The surface covered by this nanobody lay on a toxin from Bacteroidota, or possibly one domain of it. It combined an exposed strand with neighbouring helices that presented both hydrophobic and charged side chains.

Target sequence: MPKYDFLISIKAKEDLQRIWEYTFENWSENQADDYYLSIVNKIEQICDHPFSGIDCDFIRAGYRKAWIKSHVIFYRLASNHTIEIIRILHQKQDVNPDLFL

Starting nanobody: EVQLVESGGGLVQTGGSLRLSCTASGSISPFFFMGWYRQVPGTQYELVAGILRGNLKAYEDSVKGRFTISRDNAKNTLYLQMNSLKPEDTGMYYCAGEDPRSGETSWGQGTQVTVSS

Co-folded model of the target and the binder:
Amino acid sequence: MPKYDFLISIKAKEDLQRIWEYTFENWSENQADDYYLSIVNKIEQICDHPFSGIDCDFIRAGYRKAWIKSHVIFYRLASNHTIEIIRILHQKQDVNPDLFL
Amino acid sequence: EVQLVESGGGLVQTGGSLRLSCTASGSISPFFFMGWYRQVPGTQYELVAGILRGNLKAYEDSVKGRFTISRDNAKNTLYLQMNSLKPEDTGMYYCAGEDPRSGETSWGQGTQVTVSS
């Protein structure tokens, strides 16, 4: 089976940048880089096992979620064996459909 | 301060291709994010494509599958390959680099892309 590729949405790019900035401001550049790379590694694991995430029908059909440390990665399977990363939100954040518009 | 200079814009027919380059006066490795923005006169800037540390790539929906962003840290250069161009892609294209440690964004002067019918 071919491995899935991935891309991130513009909102997920903003989520990642905020996570990095927060970690940098509260801890260190090394910890911000390490946390960021753990998220990237989780995304690559999702590409290896695209159906491993939990179905998120309550948000939108076809969306799935997976956890990494204190964050939740929301993603969907797009065409041509591609994973789209939709949002990366803190696990304690209240989640509603408007966050995915 | 790192200066960014864009090149590769021009006039092209619908369906044509262009390759934009953004060359930095110094190292681009400090930039967590680099991207291409575009503006049609009288509108706001929109992020067209971006690349984060670790080669995570983001694209605006209307360019997905047609545009490819890439970065060469050794040459301190960001690229945007634009294929299957449409008149809607017409605009001034700007390269930007964001360094979250300083909180500053470096912008280029822009390069014009015009896609004729």
């Amino acid at each position: 089976m071919p491995k899935y590729d991935f891309l991130i949405s513009i909102k997920a790019k903003e989520d990642l940048q905020r996570i990095w900035e927060y970690t940098f401001e509260n801890w260190s550049e090394n910890q911000a880089d390490d946390y960021y790379l753990s998220i990237v590694n989780k995304i690559e694991q999702i590409c290896d096992h695209p159906f491993s995430g939990i179905d998120c029908d309550f948000i939108r059909a076809g969306y799935r979620k997976a956890w990494i440390k204190s964050h939740v990665i929301f993603y969907r399977l797009a065409s041509n064996h591609t994973i789209e990363i939709i949002r990366i939100l803190h696990q304690k954040q209240d989640v509603n459909p408007d966050l995915f518009l | 301060e790192v200066q960014l200079v864009e090149s590769g814009g021009g006039l092209v027919q619908t369906g044509g291709s262009l390759r934009l380059s953004c060359t930095a006066s110094g190292s681009i490795s400090p930039f967590f994010f680099m991207g291409w923005y575009r503006q049609v006169p009288g509108t706001q800037y929109e992020l067209v494509a971006g690349i984060l540390r670790g080669n995570l790539k983001a694209y605006e929906d209307s360019v997905k599958g047609r545009f490819t962003i890439s970065r060469d840290n050794a040459k301190n250069t960001l690229y945007l390959q634009m294929n299957s161009l449409k008149p809607e892609d017409t605009g001034m294209y700007y390269c930007a680099g964001e360094d979250p440690r300083s909180g500053e964004t470096s912008w280029g002067q822009g390069t014009q892309v015009t896609v004729s019918s």

Residues were numbered sequentially along each chain, without an antibody numbering scheme. All structures and changes in binding were computed, and none was measured.

At the start, the nanobody's CDR2 ran beside the target's strand at I8 and reached the helix carrying Y36. CDR1 and CDR3 lay mainly against the helical face from target K13 to F24. Each step mutated the template, meaning the best design so far, and was compared with it.

## Step 1: L56V

The mutation L56V shortened a CDR2 leucine that packed against target F6, I8, Y36 and V40. Where it was made, predicted affinity dropped steeply, and no reliable pose emerged. Valine has one carbon fewer and may have filled this hydrophobic patch poorly in the starting loop.

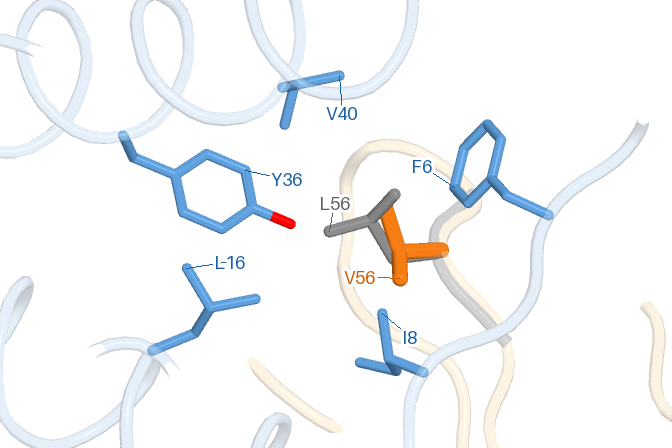
L56V overlaid on the template's pose near F6, I8, Y36 and V40, with the old side chain gray, the new one orange and target residues blue. These views use one predicted model apiece and draw its polar contacts as dashes; the text counts only contacts that most of the models share.

## Step 2: L52Y

Binder L52, also in CDR2, rested against target K13 and was changed to tyrosine. The predicted affinity conferred by L52Y trailed far behind the template's. The variant could not be placed with confidence, perhaps because the site had too little room for a rigid ring.

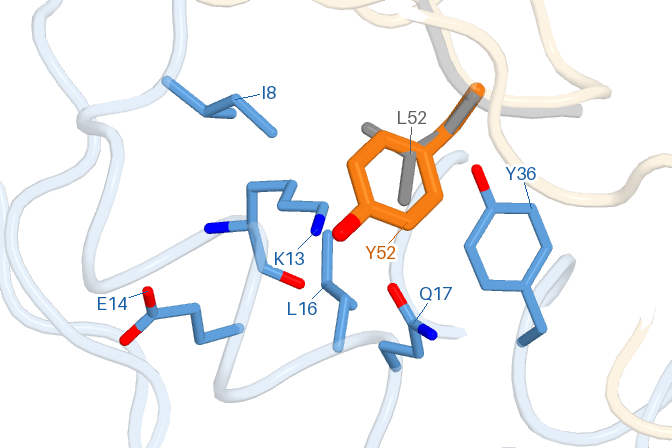
L52Y overlaid on the template's pose near target K13, L16 and Y36.

## Step 3: F33Y and Y59H

F33Y added a hydroxyl to a CDR1 ring lying on target K13, while Y59H replaced a CDR2 residue that only grazed target I8 and I10. When both were put into the binder, modelled affinity fell. The pose was uncertain, and the two effects could not be separated.

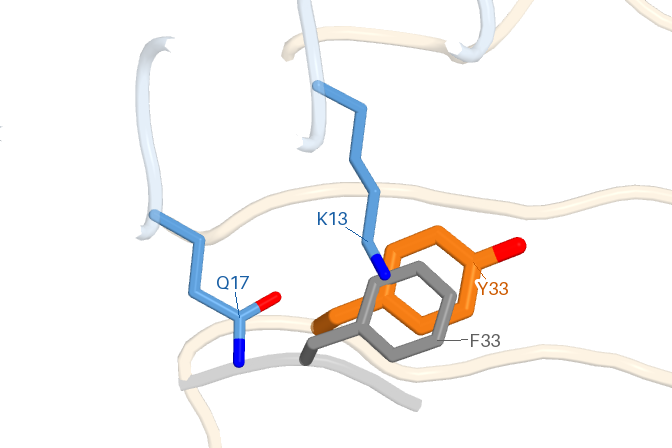
F33Y beside target K13 and Q17.

## Step 4: R53Y

In CDR2, R53 formed a salt bridge with target D33, packed against target Y36 and hydrogen-bonded to it through the backbone. Relative to the template, R53Y made the predicted interaction much weaker. No dependable pose was found. Tyrosine could not keep the salt bridge, but its bulk may have been the greater difficulty.

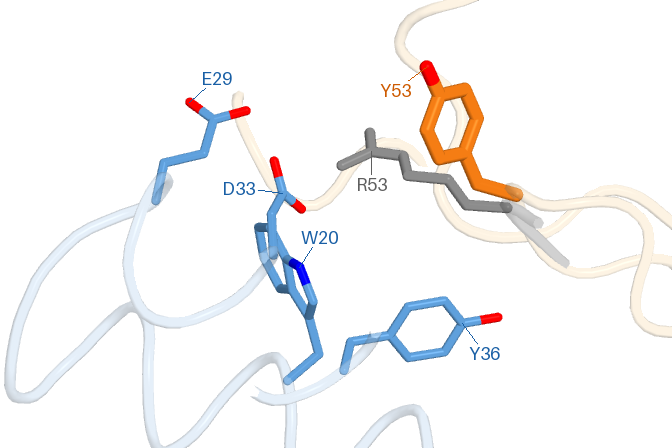
R53Y overlaid on the template's pose near target W20, D33 and Y36.

## Step 5: A58I

A58I enlarged a small CDR2 side chain that touched target I8. Computed binding went up, and the variant became the template. I58 kept the I8 contact and reached target K13, while neighbouring binder Y59 now packed against target L7. The branched hydrocarbon probably filled space that alanine had left empty.

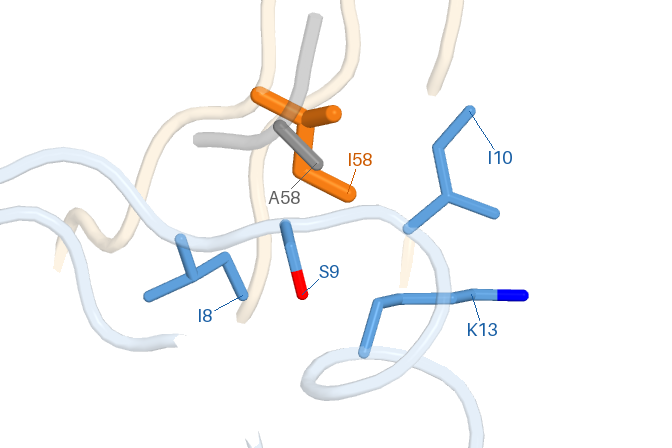
A58I among target I8, S9, I10 and K13.

## Step 6: F33L

F33L exchanged the CDR1 ring on target K13 for an aliphatic side chain. For this variant, the interface was predicted to bind worse. L33 hardly reached K13, suggesting that a flat ring covered the lysine's long hydrocarbon stem more effectively.

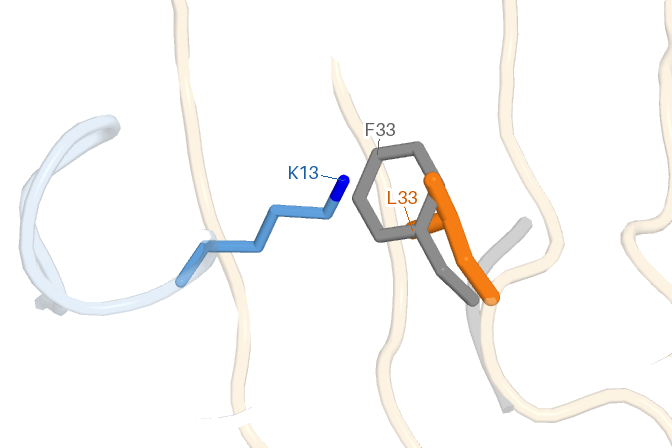
F33L beside target K13.

## Step 7: F33Q and G54N

F33Q placed an amide at the same K13 contact, and G54N added one in CDR2, where glycine just brushed target V40. Where these mutations were made, expected affinity fell sharply, leaving no trustworthy pose. Both put polar groups near hydrocarbon surfaces, so either might have been responsible.

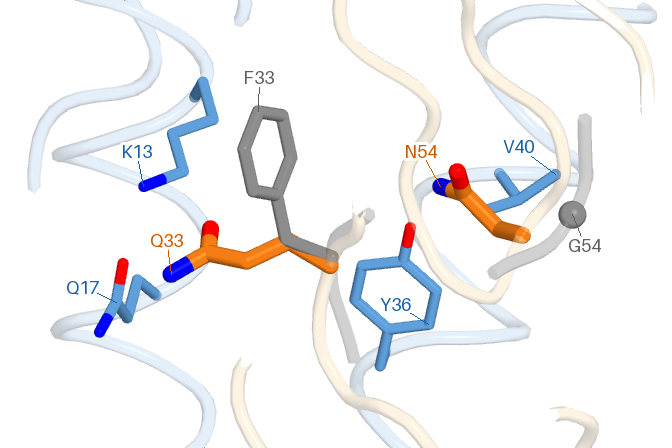
F33Q and G54N overlaid on the template's pose near target K13, Q17, Y36 and V40.

## Step 8: R53P and L56V

R53P replaced the arginine that engaged target D33 and Y36, and L56V shortened the leucine then touching target F6, I8 and V40. The predicted affinity conferred by the pair far exceeded the template's, and both were carried forward.

P53 gave up the salt bridge but retained the packing and backbone hydrogen bond with Y36, and V56 kept all of the leucine's partners. Binder I58 shifted from target K13 toward S9 and I10, while binder F32 and R101 lost packing against target L16 and E29, respectively. Proline may have stiffened the loop in a shape that suited valine. Neither mutation was tested alone on this template, but the contrast with step 1 suggested that valine's effect depended on its neighbours.

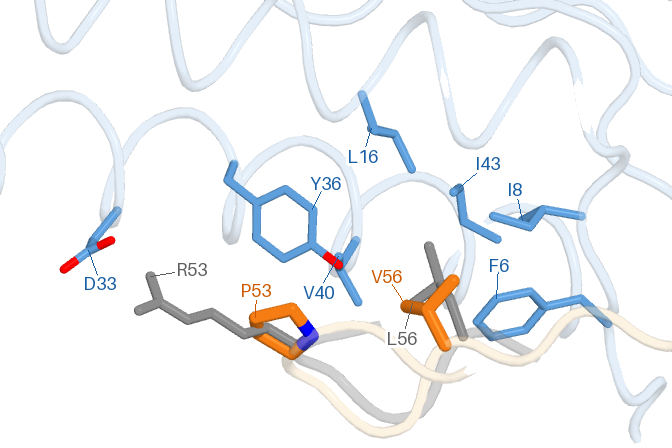
R53P and L56V near target F6, I8, D33, Y36 and V40.

## Step 9: G54Y

G54Y gave a large aromatic side chain to the CDR2 position at the edge of target V40. When it was put into the binder, predicted affinity rose, and the mutation joined the template. Y54 packed against target Y36 and L37, probably burying helix surface that glycine could not cover.

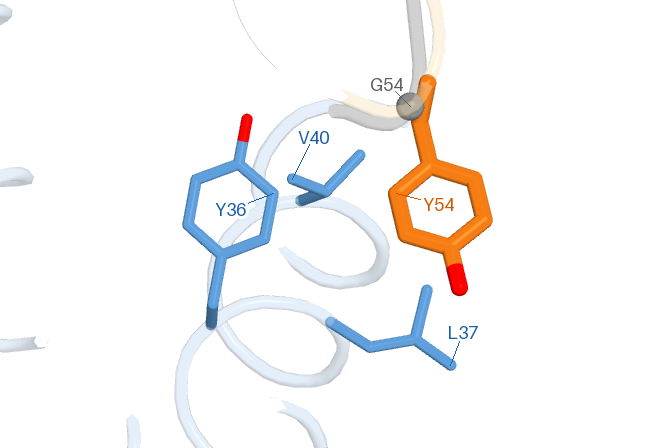
G54Y beside target Y36, L37 and V40.

## Step 10: L52D and P53D

Binder L52 and P53 both now lay against target Y36, and each was changed to aspartate. Relative to the template, the pair made the modelled interaction far weaker, with no convincing pose. Adjacent negative charges were probably costly to bury against an aromatic ring, and nearby target D33 may have repelled them.

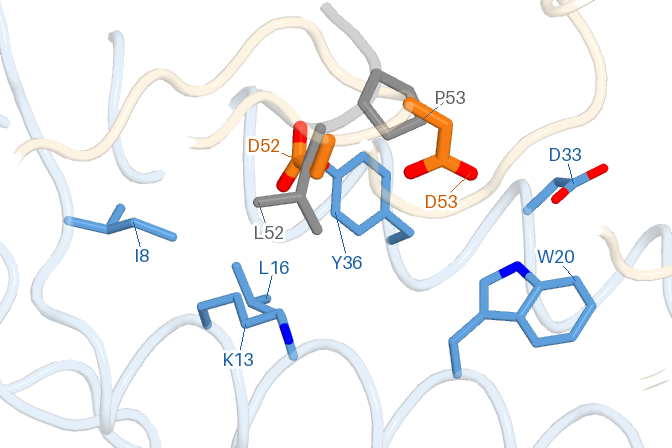
L52D and P53D overlaid on the template's pose near target K13, D33 and Y36.

## Step 11: P53A

P53A removed the proline ring that leaned on target Y36. Predicted binding went down. A53 kept both the packing and the backbone hydrogen bond, although binder E98 in CDR3 lost its hydrogen bond to target Q17. With the local contacts intact, the result suggested that proline helped by restraining the backbone.

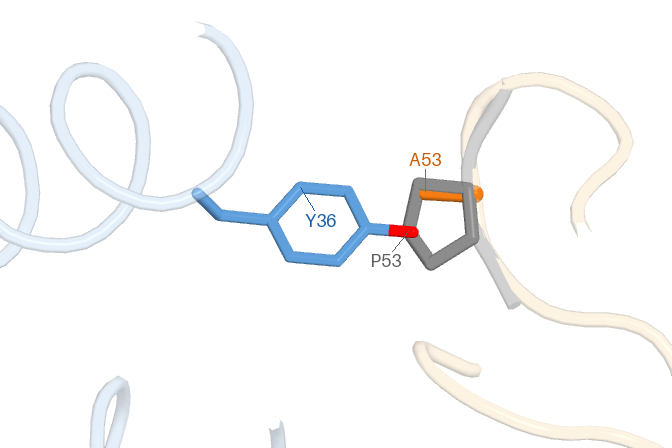
P53A beside target Y36.

## Step 12: F33Y and Y54F

F33Y added a hydroxyl to the ring on target K13, and Y54F took one from the ring on target Y36 and L37. For this variant, computed binding was worse. Both rings kept their partners, while binder I58 lost contact with target I10. The contacts did not reveal which mutation mattered.

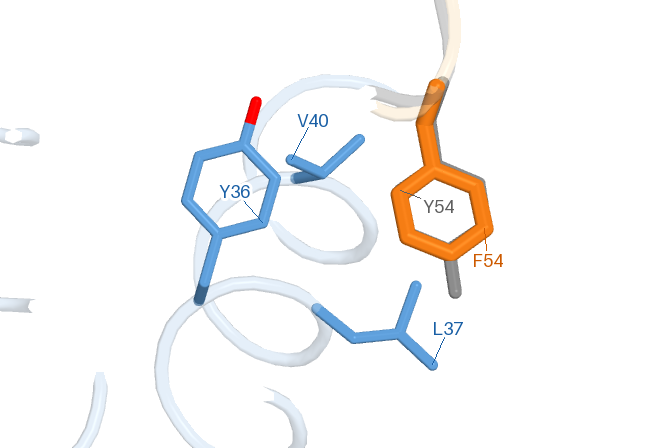
Y54F beside target Y36, L37 and V40.

## Step 13: E98N

In CDR3, E98 made a salt bridge with target K13 and a hydrogen bond with target Q17. Where E98N was made, predicted affinity was essentially preserved, and the template kept E98. The neutral asparagine held only the hydrogen bond, while binder L52 gained contact with target L16. The salt bridge therefore appeared dispensable, or its loss was offset.

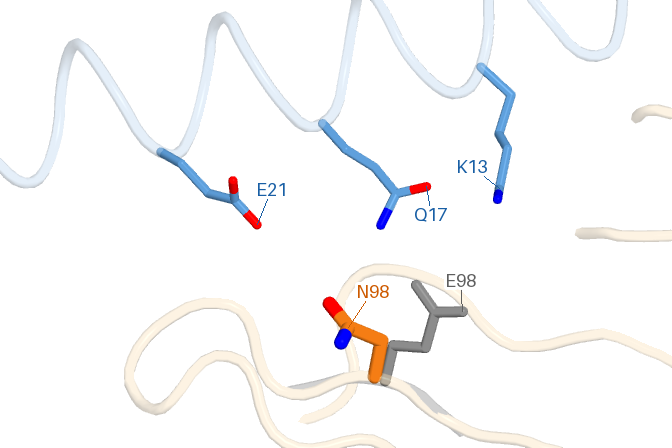
E98N near target K13, Q17 and E21.

## Step 14: I58R

I58R introduced a long, charged side chain where isoleucine sat among target I8, I10 and K13. The modelled affinity it conferred fell far short of the template's, and no pose was credible. Arginine probably suited neither the two isoleucines nor the positive charge of the lysine.

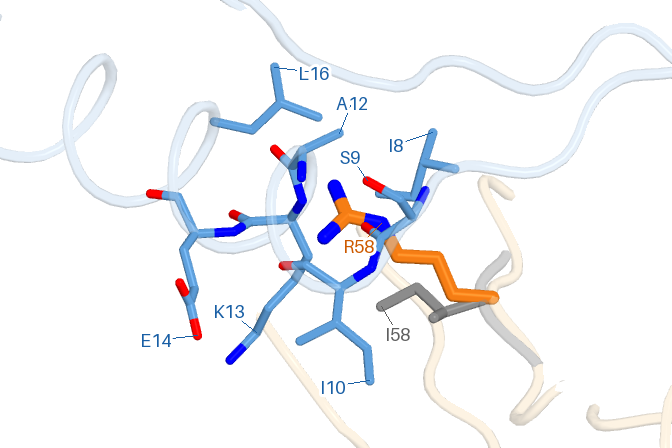
I58R overlaid on the template's pose near target I8, I10 and K13.

## Step 15: K57G

K57G removed the side chain from a CDR2 residue whose backbone hydrogen-bonded to the backbone of target I8. When it was put into the binder, predicted affinity fell steeply. The hydrogen bond survived, so the contacts offered no explanation. Glycine's flexibility may have made an extended, strand-like conformation harder to hold.

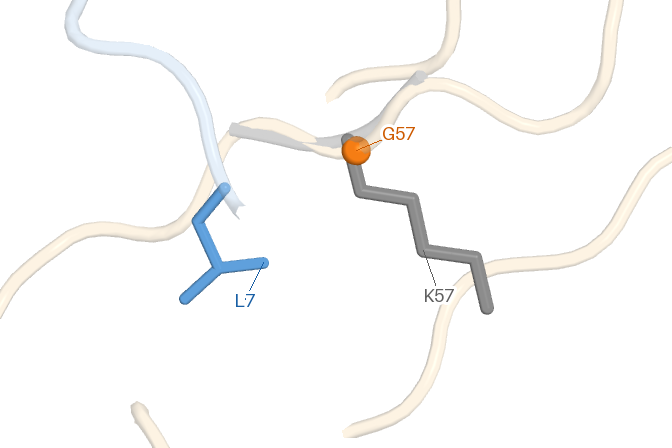
K57G beside target L7.

## Step 16: K57L

K57L placed an uncharged side chain at that same link to target I8. Relative to the template, the predicted interaction was neither clearly stronger nor weaker, and K57 was retained. L57 kept the backbone hydrogen bond. Taken with the glycine result, this suggested that the position needed a side chain to support the backbone, but not a charge.

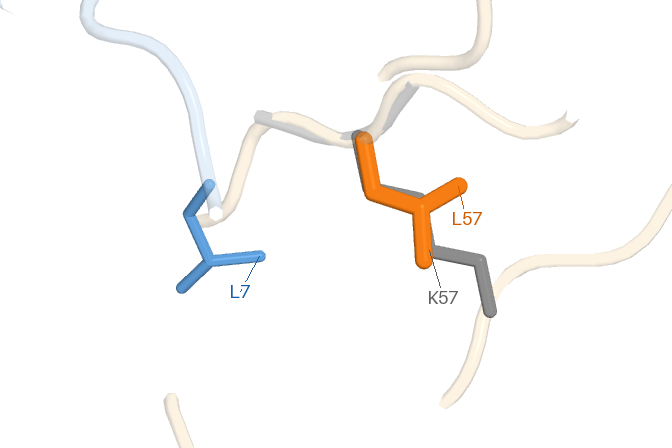
K57L beside target L7.

## Step 17: F33W

F33W enlarged the CDR1 ring on target K13. Computed binding went down. W33 still packed against K13, and binder L52 gained contact with target L16, so no lost contact accounted for the decline. The larger indole may simply have fitted less well.

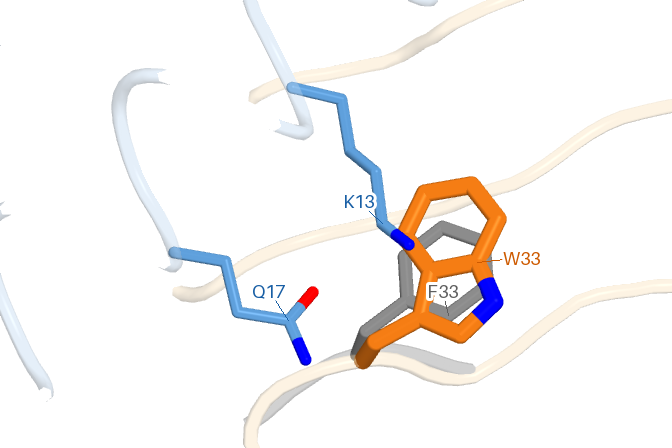
F33W beside target K13 and Q17.

## The design and its target

The best design was the template from step 9, carrying R53P, G54Y, L56V and A58I. Its modelled interface was confident, and its predicted binding was far better than that of the starting nanobody.

Final nanobody: EVQLVESGGGLVQTGGSLRLSCTASGSISPFFFMGWYRQVPGTQYELVAGILPYNVKIYEDSVKGRFTISRDNAKNTLYLQMNSLKPEDTGMYYCAGEDPRSGETSWGQGTQVTVSS

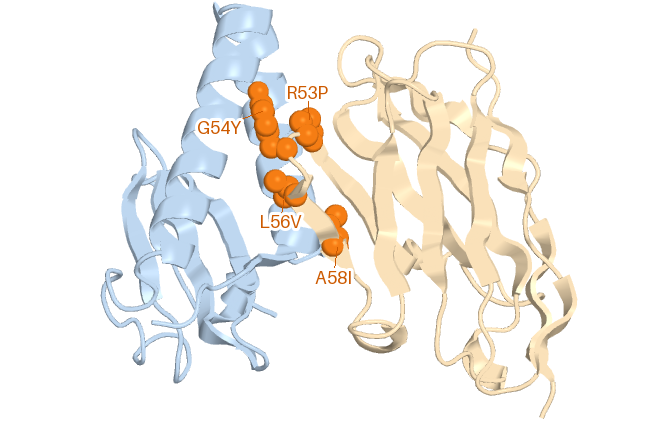
The final complex, with the target pale blue, the binder pale orange and side chains that differ from the start shown as orange spheres.

The predictions favored a well-supported CDR2 presenting hydrophobic side chains to the target's strand and adjacent helix. At target Y36 and L37, this meant leucine at binder position 52, proline at 53 and tyrosine at 54. Isoleucine at 58 suited target I8, I10 and K13. Valine at 56 served against F6, I8 and V40, but only in the company of P53 and I58. Position 57 paired with the target's backbone and accepted lysine or leucine.

Outside CDR2, the predictions favored phenylalanine at 33 against target K13, while glutamate or asparagine at 98 could hydrogen-bond to Q17. Binder F32, P100 and R101 covered target W20 and its surroundings, and R101 and K64 formed salt bridges with target E29 and E84, although none of these four was varied.

The changes to avoid, according to the predictions, were tyrosine at 52 or 53, aspartates at both, glycine at 57, arginine at 58, and leucine or tryptophan at 33. Overall, they favored close packing and backbone restraint over preserving every salt bridge.